# Design review: a minibinder for a Collinsella HMA domain-containing protein

The target is an HMA domain-containing protein from unclassified Collinsella.

Target sequence: MPHYPYSDELLIGGMSCCGCAQNVTNALNALDGIWATVTYTDHTACIRSKNPIDREVLEAAVRDAGYYVIKP

Starting binder sequence: SSKERMEKILREFKRAIDEGKSPSTLISILESLAKAAEADPEVGRAINRIVRMAKKYENLSDKKFRKLARQLYDALKSIIKQVD

The predicted pose of the binder on its target:
């Protein structure tokens, strides 16, 4: 795990199996300067970032992978 | 069983959403679900996280809160499925 200074957590909707967690993980880690792990059991993506986090960029990556971020 | 109790409460949550119950009523049902999940630490932690998120946004309009609640319902279905 890189020692990136910025962090965030996302609650992920639309995951129906543990393979889904890997898909979200892969999608988030494709972003430059992002290190992500997704825990299927609690539906949480843990994000570390080299630069200040633009949450909309994270959300778009999750949507493009076929899932969504749970938010108001 | 614990899973059957959680599923019953989850059905109650869904009905309350559909009936347009208030955020405080919906949160109360989620708290009951968290209590029913106490015997399963991993599931209990996940449900408690959802309860905390719901409480954080209790002051949203009823319409916005209900939209959030539907998303939480879908996540809860998946979480409870793993019990057993």
């Amino acid at each position: 795990m890189p020692h990136y200074p910025y962090s965030d957590e996302l609650l992920i909707g639309g995951m129906s199996c543990c393979g889904c967690a890997q898909n979200v993980t892969n999608a988030l880690n494709a972003l430059d300067g992002i290190w992500a792990t997704v825990t299927y059991t609690d539906h949480t993506a843990c994000i570390r970032s080299k630069n200040p986090i633009d949450r909309e960029v994270l959300e778009a990556a999750v949507r493009d992978a076929g899932y969504y971020v749970i938010k108001p | 069983s614990s899973k059957e109790r959680m599923e019953k409460i989850l059905r109650e949550f869904k009905r309350a959403i559909d009936e347009g119950k208030s955020p405080s009523t919906l949160i109360s049902i989620l708290e009951s679900l968290a209590k029913a999940a106490e015997a399963d630490p991993e599931v209990g932690r996940a449900i408690n996280r959802i309860v905390r998120m719901a409480k954080k946004y209790e002051n949203l309009s009823d319409k916005k809160f209900r939209k959030l609640a539907r998303q939480l319902y879908d996540a809860l279905k998946s979480i409870i499925k793993q019990v057993d």

Every statement about binding rests on a prediction, and the structures, like the outcomes, are computed rather than measured.

## 1. A46E

With A46E, predicted affinity decreases relative to the starting design, which remains the running best. A46, on helix 3 of the binder, rests against target D42. Glutamate brings a longer, negatively charged side chain to that aspartate, and the binder can no longer be placed reliably on the target. Crowding and charge repulsion are both plausible causes.

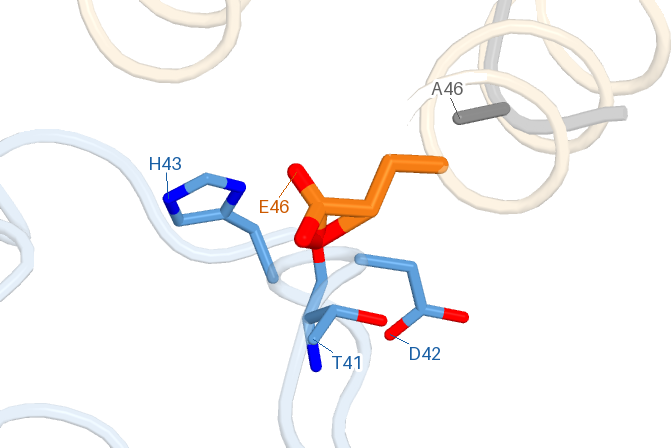
A46E with the old side chain in gray, the new one in orange, and target T41, D42 and H43 in blue. In every panel, a dashed line is a polar contact in that particular model; a bond that most other predictions lack is treated as absent in the text.

## 2. I79A

The substitution I79A decreases predicted affinity. In the starting design, I79 on helix 4 lies against target H43, whereas the alanine variant has no dependable binding mode. Cutting the side chain back to a methyl group probably takes away nonpolar surface that the histidine ring needs for support.

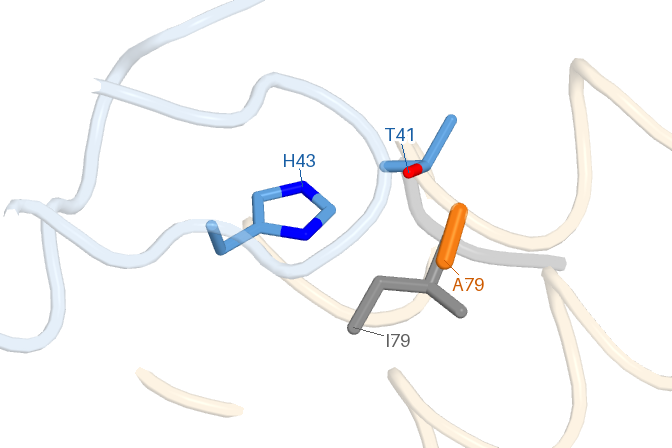
I79A beside target T41 and H43.

## 3. A46R

This design carries A46R, and its predicted affinity decreases. Arginine could in principle replace alanine's contact with target D42 by a salt bridge, yet the modelled complex becomes uncertain. Since side chains of either charge fare worse than alanine, limited room is a likelier explanation than charge alone.

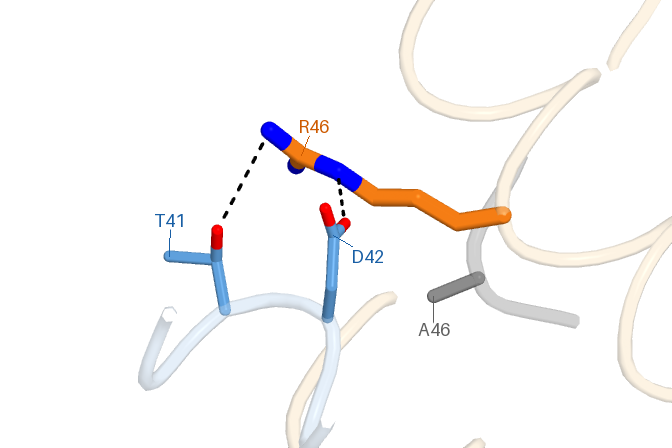
A46R with target T41 and D42.

## 4. A46D

For A46D, predicted affinity again decreases, and the binder's placement is unreliable. Aspartate is shorter than glutamate, but it is still larger than alanine and would hold a carboxylate close to target D42. It also favors helices less. Together, the three substitutions suggest that binder position 46 suits a small, uncharged residue.

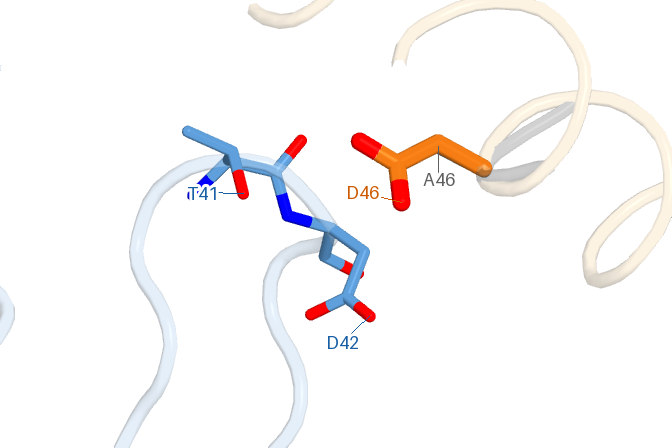
A46D laid onto the earlier design's pose, next to target T41 and D42.

## 5. Y57M/L68D/S78H

Combining Y57M/L68D/S78H decreases predicted affinity. In the running best, binder Y57 leans on target P72 and binder L68 on target K71. Binder S78 hydrogen bonds to the target's M15 backbone and to H43, which it also lies against. The variant yields no trustworthy complex for comparison. Losing the aromatic ring, replacing leucine with a charge or enlarging the serine could each contribute.

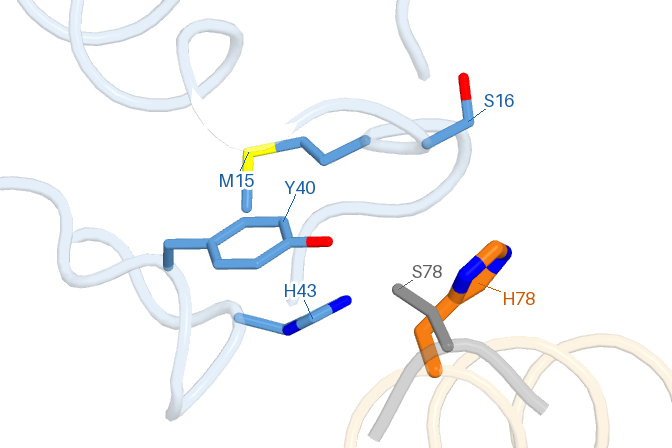
S78H among target M15, S16, Y40 and H43.

## 6. M53V/Y57Q/D74L

When M53V/Y57Q/D74L is applied to the starting design, predicted affinity decreases. Before the change, the binder's M53 covers target L11 and I70, its Y57 meets target P72, and its D74 only grazes target Y68. Afterwards, the docking is uncertain. A shorter valine and a polar glutamine may cover the nonpolar surface less well, although no single substitution can be blamed.

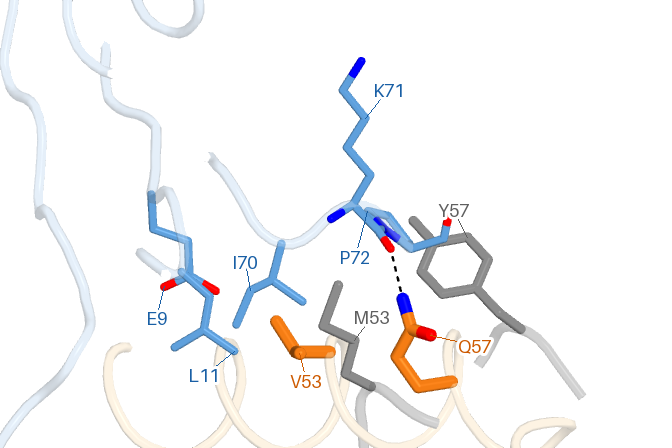
M53V/Y57Q facing target E9, L11, I70, K71 and P72.

## 7. M53F

With M53F, predicted affinity increases, and this design becomes the running best. The phenylalanine on helix 3 contacts target L11 and I70, just as methionine does. Because the partners are unchanged, the gain probably reflects a better fit: a broad, rigid ring can cover two aliphatic side chains while giving up less flexibility on binding.

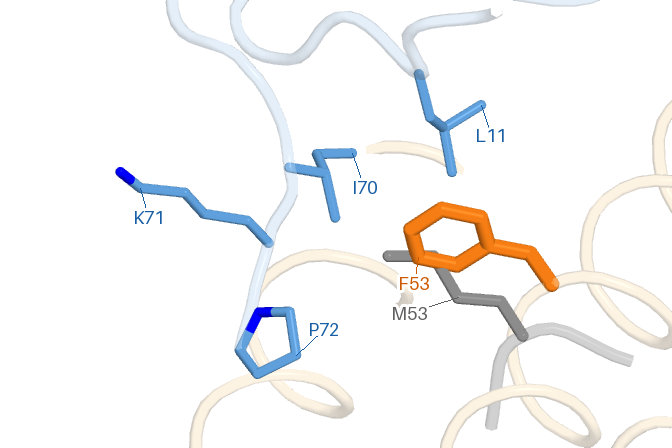
M53F with target L11, I70, K71 and P72.

## 8. S78Q

Adding S78Q increases predicted affinity, so the running best now carries M53F/S78Q. In the M53F design, binder S78 hydrogen bonds to target Y40, H43 and the backbone of M15. Glutamine gives up those bonds and settles against target S16. Its reach may suit this loop, but the contacts do not readily explain why the exchange is favorable.

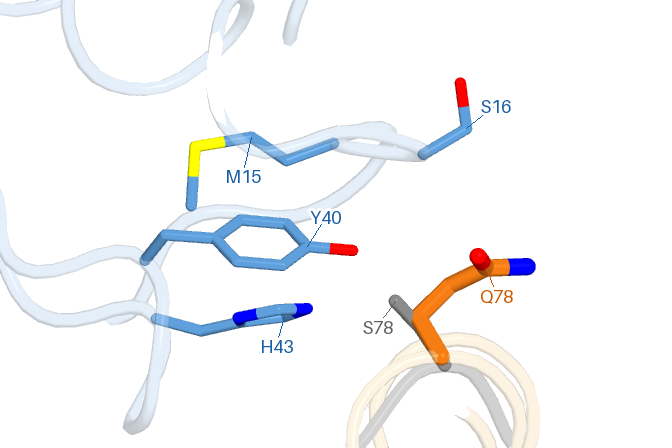
S78Q near target M15, S16, Y40 and H43.

## 9. Y57F/Q78R/Q82R

The set Y57F/Q78R/Q82R decreases predicted affinity. Binder F57 keeps the tyrosine's contact with target P72. Where Q78 rests on target S16, R78 hydrogen bonds to it and lies along target G14 and H43. R82 retains the glutamine's contact with target Y40 and its hydrogen bond to the T41 backbone, loses the packing against T41, and adds a hydrogen bond to H43. Elsewhere, binder E42 meets target T41 and binder D74 hydrogen bonds to target Y68.

The added contacts do not account for the decrease. One possibility is that two nearby arginines cost more to desolvate and hold still than they return.

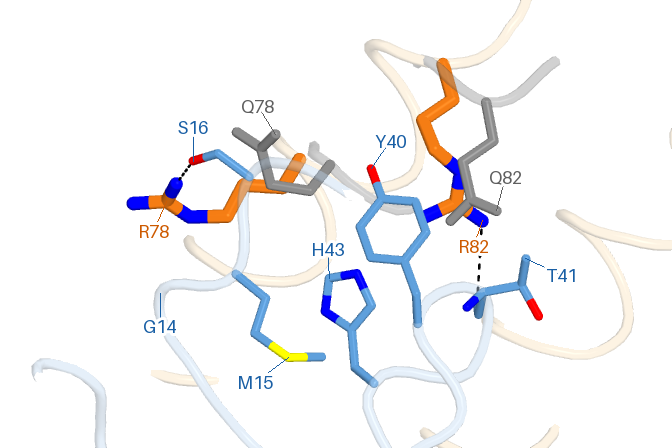
Q78R/Q82R with target G14, M15, S16, Y40, T41 and H43.

## 10. Q82D

Made alone on the running best, Q82D decreases predicted affinity. Q82, near the end of binder helix 4, sits against target Y40 and T41 and hydrogen bonds to the T41 backbone. The shorter aspartate makes only a hydrogen bond to Y40, which in this background apparently does not make up for what is lost.

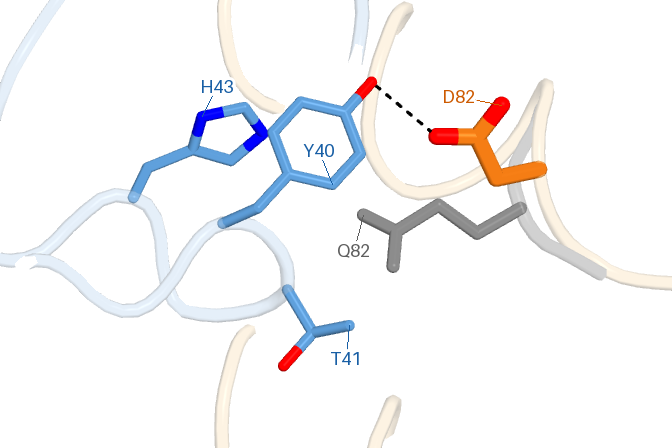
Q82D beside target Y40, T41 and H43.

## 11. D74E/Q78N/Q82H

With D74E/Q78N/Q82H, predicted affinity decreases sharply. Binder position 74 loses its marginal contact with target Y68, and N78 trades target S16 for a hydrogen bond to the M15 backbone. H82 still touches target T41 but lacks the backbone hydrogen bond and the Y40 contact. Binder I50 gains contact with target L11, and binder K81 hydrogen bonds to the target's S16 backbone. A weaker hold around Y40 may matter, but the three effects cannot be separated.

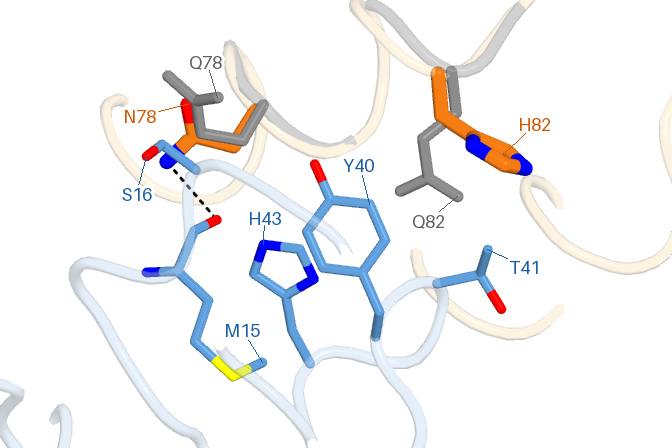
Q78N/Q82H with target M15, S16, Y40, T41 and H43.

## 12. S32R

S32R leaves predicted affinity essentially unchanged and is not carried forward. Position 32 is on binder helix 2, where neither serine nor arginine makes a lasting contact with the target. That probably explains why such a large change in size and charge is tolerated.

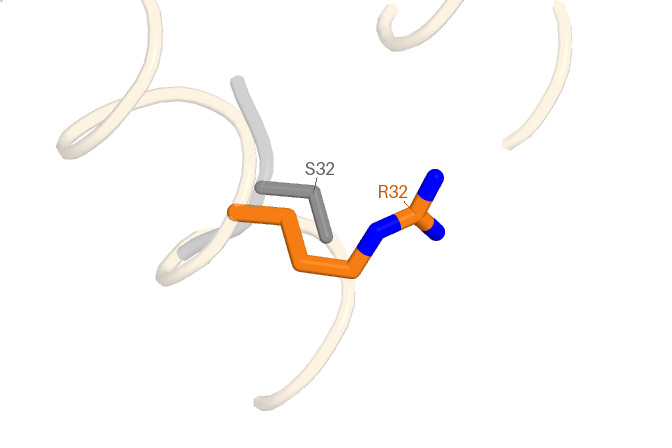
S32R, with no target residue close enough to be drawn.

## 13. A46S/Y57K/L72E

The design with A46S/Y57K/L72E shows a large decrease in predicted affinity. In the running best, binder A46 meets target D42, binder Y57 meets target P72, and binder L72 brushes target L11 and I70. All three become more polar, and no reliable bound arrangement emerges. Placing charges beside the target's nonpolar patch is a plausible cause, though the serine may also contribute.

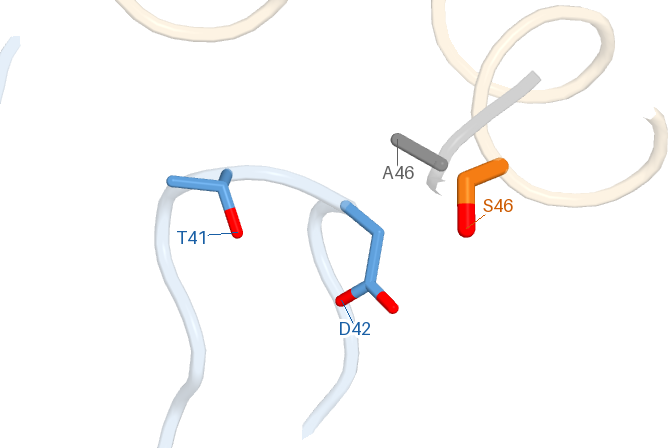
A46S next to target T41 and D42.

## 14. R49A

After R49A, predicted affinity decreases steeply. R49, on binder helix 3, forms salt bridges with target E9 and D42 and lies against T44. Alanine has neither the charge nor the reach to do this, and the binder's position on the target becomes doubtful. This single substitution is good evidence that the arginine anchors the modelled interface, most likely by pairing with the two acids.

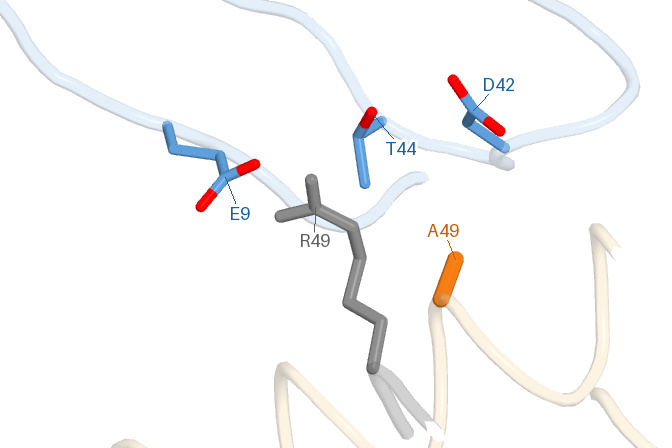
R49A facing target E9, D42 and T44.

## 15. A75V

With A75V, predicted affinity holds about level, so the running best keeps its alanine. A75, on binder helix 4, only just reaches target H43 and I70, while valine makes firmer contact with both. There appears to be room for the extra methyl groups, but filling it brings no clear benefit by itself.

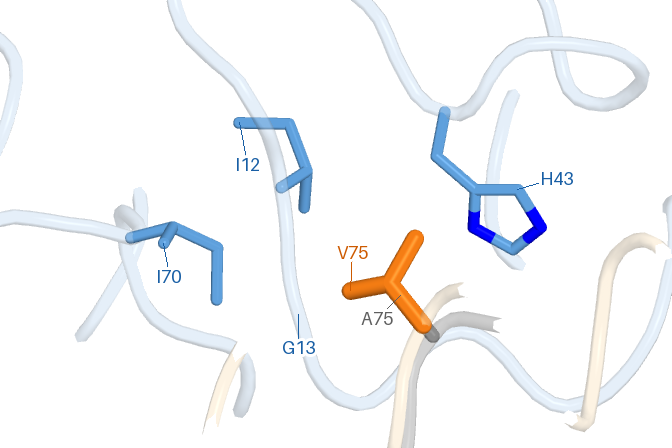
A75V among target I12, G13, H43 and I70.

## 16. I50N/D74F/I79H

Introducing I50N/D74F/I79H greatly decreases predicted affinity. In the running best, binder I50 and D74 make glancing contact with target L11 and Y68, respectively, and binder I79 supports target H43. The variant's complex is too uncertain to assign contacts. Making two isoleucines more polar may disrupt nonpolar packing, in line with I79A, but a cost from the bulky F74 cannot be excluded.

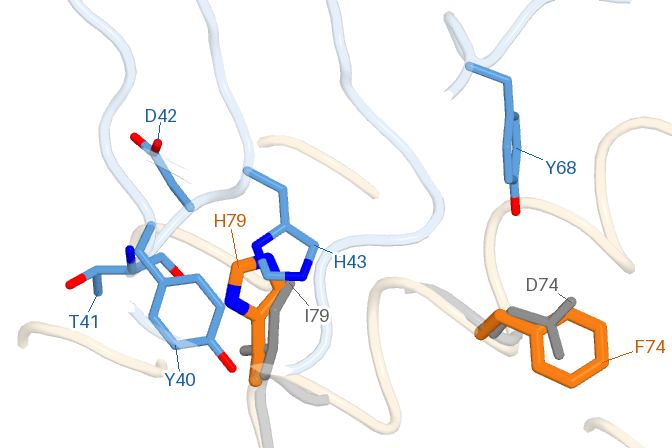
D74F/I79H laid onto the earlier design's pose, with target Y40, T41, D42, H43 and Y68.

## 17. A75V/I80V/Q82D

With A75V/I80V/Q82D, predicted affinity increases greatly, and all three substitutions join the running best. Binder V75 turns alanine's slight contact with target H43 and I70 into close packing. Position 80 has no persistent target contact as either isoleucine or valine. D82 gives up the glutamine's interactions with target T41, but both hydrogen bonds to target Y40 and rests against it. Unchanged binder residues also gain: I50 now lies against target L11, and Q78 hydrogen bonds to target Y40 and contacts H43.

On the same background, A75V alone is neutral and Q82D alone is unfavorable. The combination may let the helices seat a little differently, as the new contacts suggest. Without a design carrying only I80V, its own effect cannot be told apart from cooperation among the substitutions.

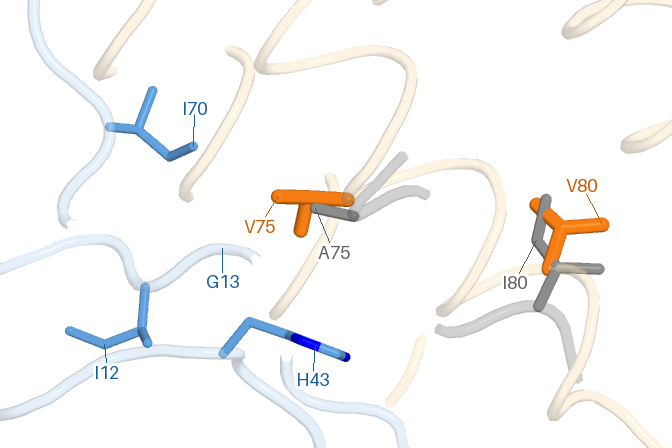
A75V/I80V with target I12, G13, H43 and I70.

## 18. L60E

L60E makes little difference to predicted affinity and is not kept. L60, in a binder loop, touches target P72, whereas glutamate has no consistent target partner. Meanwhile, binder E42 gains packing and a hydrogen bond with target T41. Either the leucine's contact contributes little, or the gain at E42 offsets its loss.

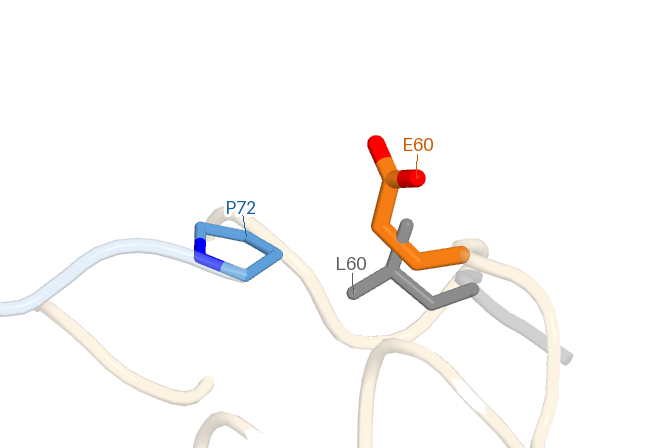
L60E near target P72.

## The best design and what the target wants

The best design overall is design 17, which carries M53F/A75V/S78Q/I80V/Q82D. Its predicted affinity is far higher than that of the starting design, and its interface is modelled with confidence.

Final binder sequence: SSKERMEKILREFKRAIDEGKSPSTLISILESLAKAAEADPEVGRAINRIVRFAKKYENLSDKKFRKLARQLYDVLKQIVKDVD

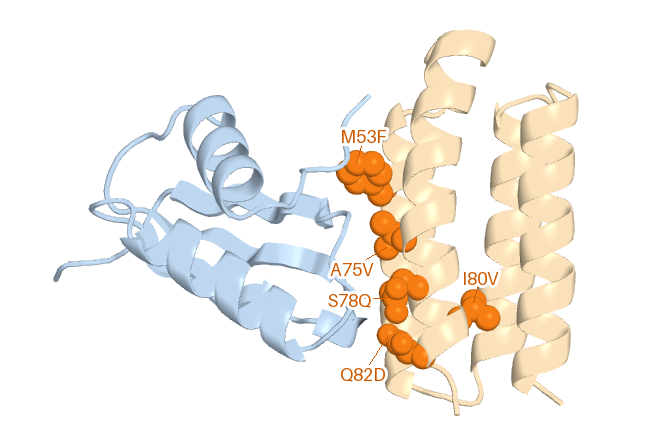
The whole final complex, with the target in pale blue, the binder in pale orange and the side chains that differ from the start as orange spheres.

On binder helix 3, the predictions favor an arginine at 49 to bridge target E9 and D42, and a small alanine at 46 beside D42. They also favor hydrophobic cover for target L11 and I70, with phenylalanine preferred to methionine at binder position 53 and I50 alongside. The binder's Y57, L60 and L68 surround target P72, while its Q71 hydrogen bonds to the backbone of target K71. Of these, L60 appears replaceable, and the others are not tested individually.

On helix 4, the predictions favor nonpolar bulk against target H43, supplied by I79 and accompanied in the best design by V75. Toward target S16 and Y40, glutamine is preferred to serine at binder position 78. The choice at 82 depends on context: glutamine does better than aspartate alongside A75 and I80, so V75, V80 and D82 are best kept as a set.

The predictions argue against removing R49, shrinking I79 to alanine, or placing a larger, charged residue at 46. Less certainly, because the evidence comes from combined substitutions, they disfavor polar or charged replacements at binder positions 50, 57, 68 and 72, and paired arginines at 78 and 82, even though those arginines add hydrogen bonds.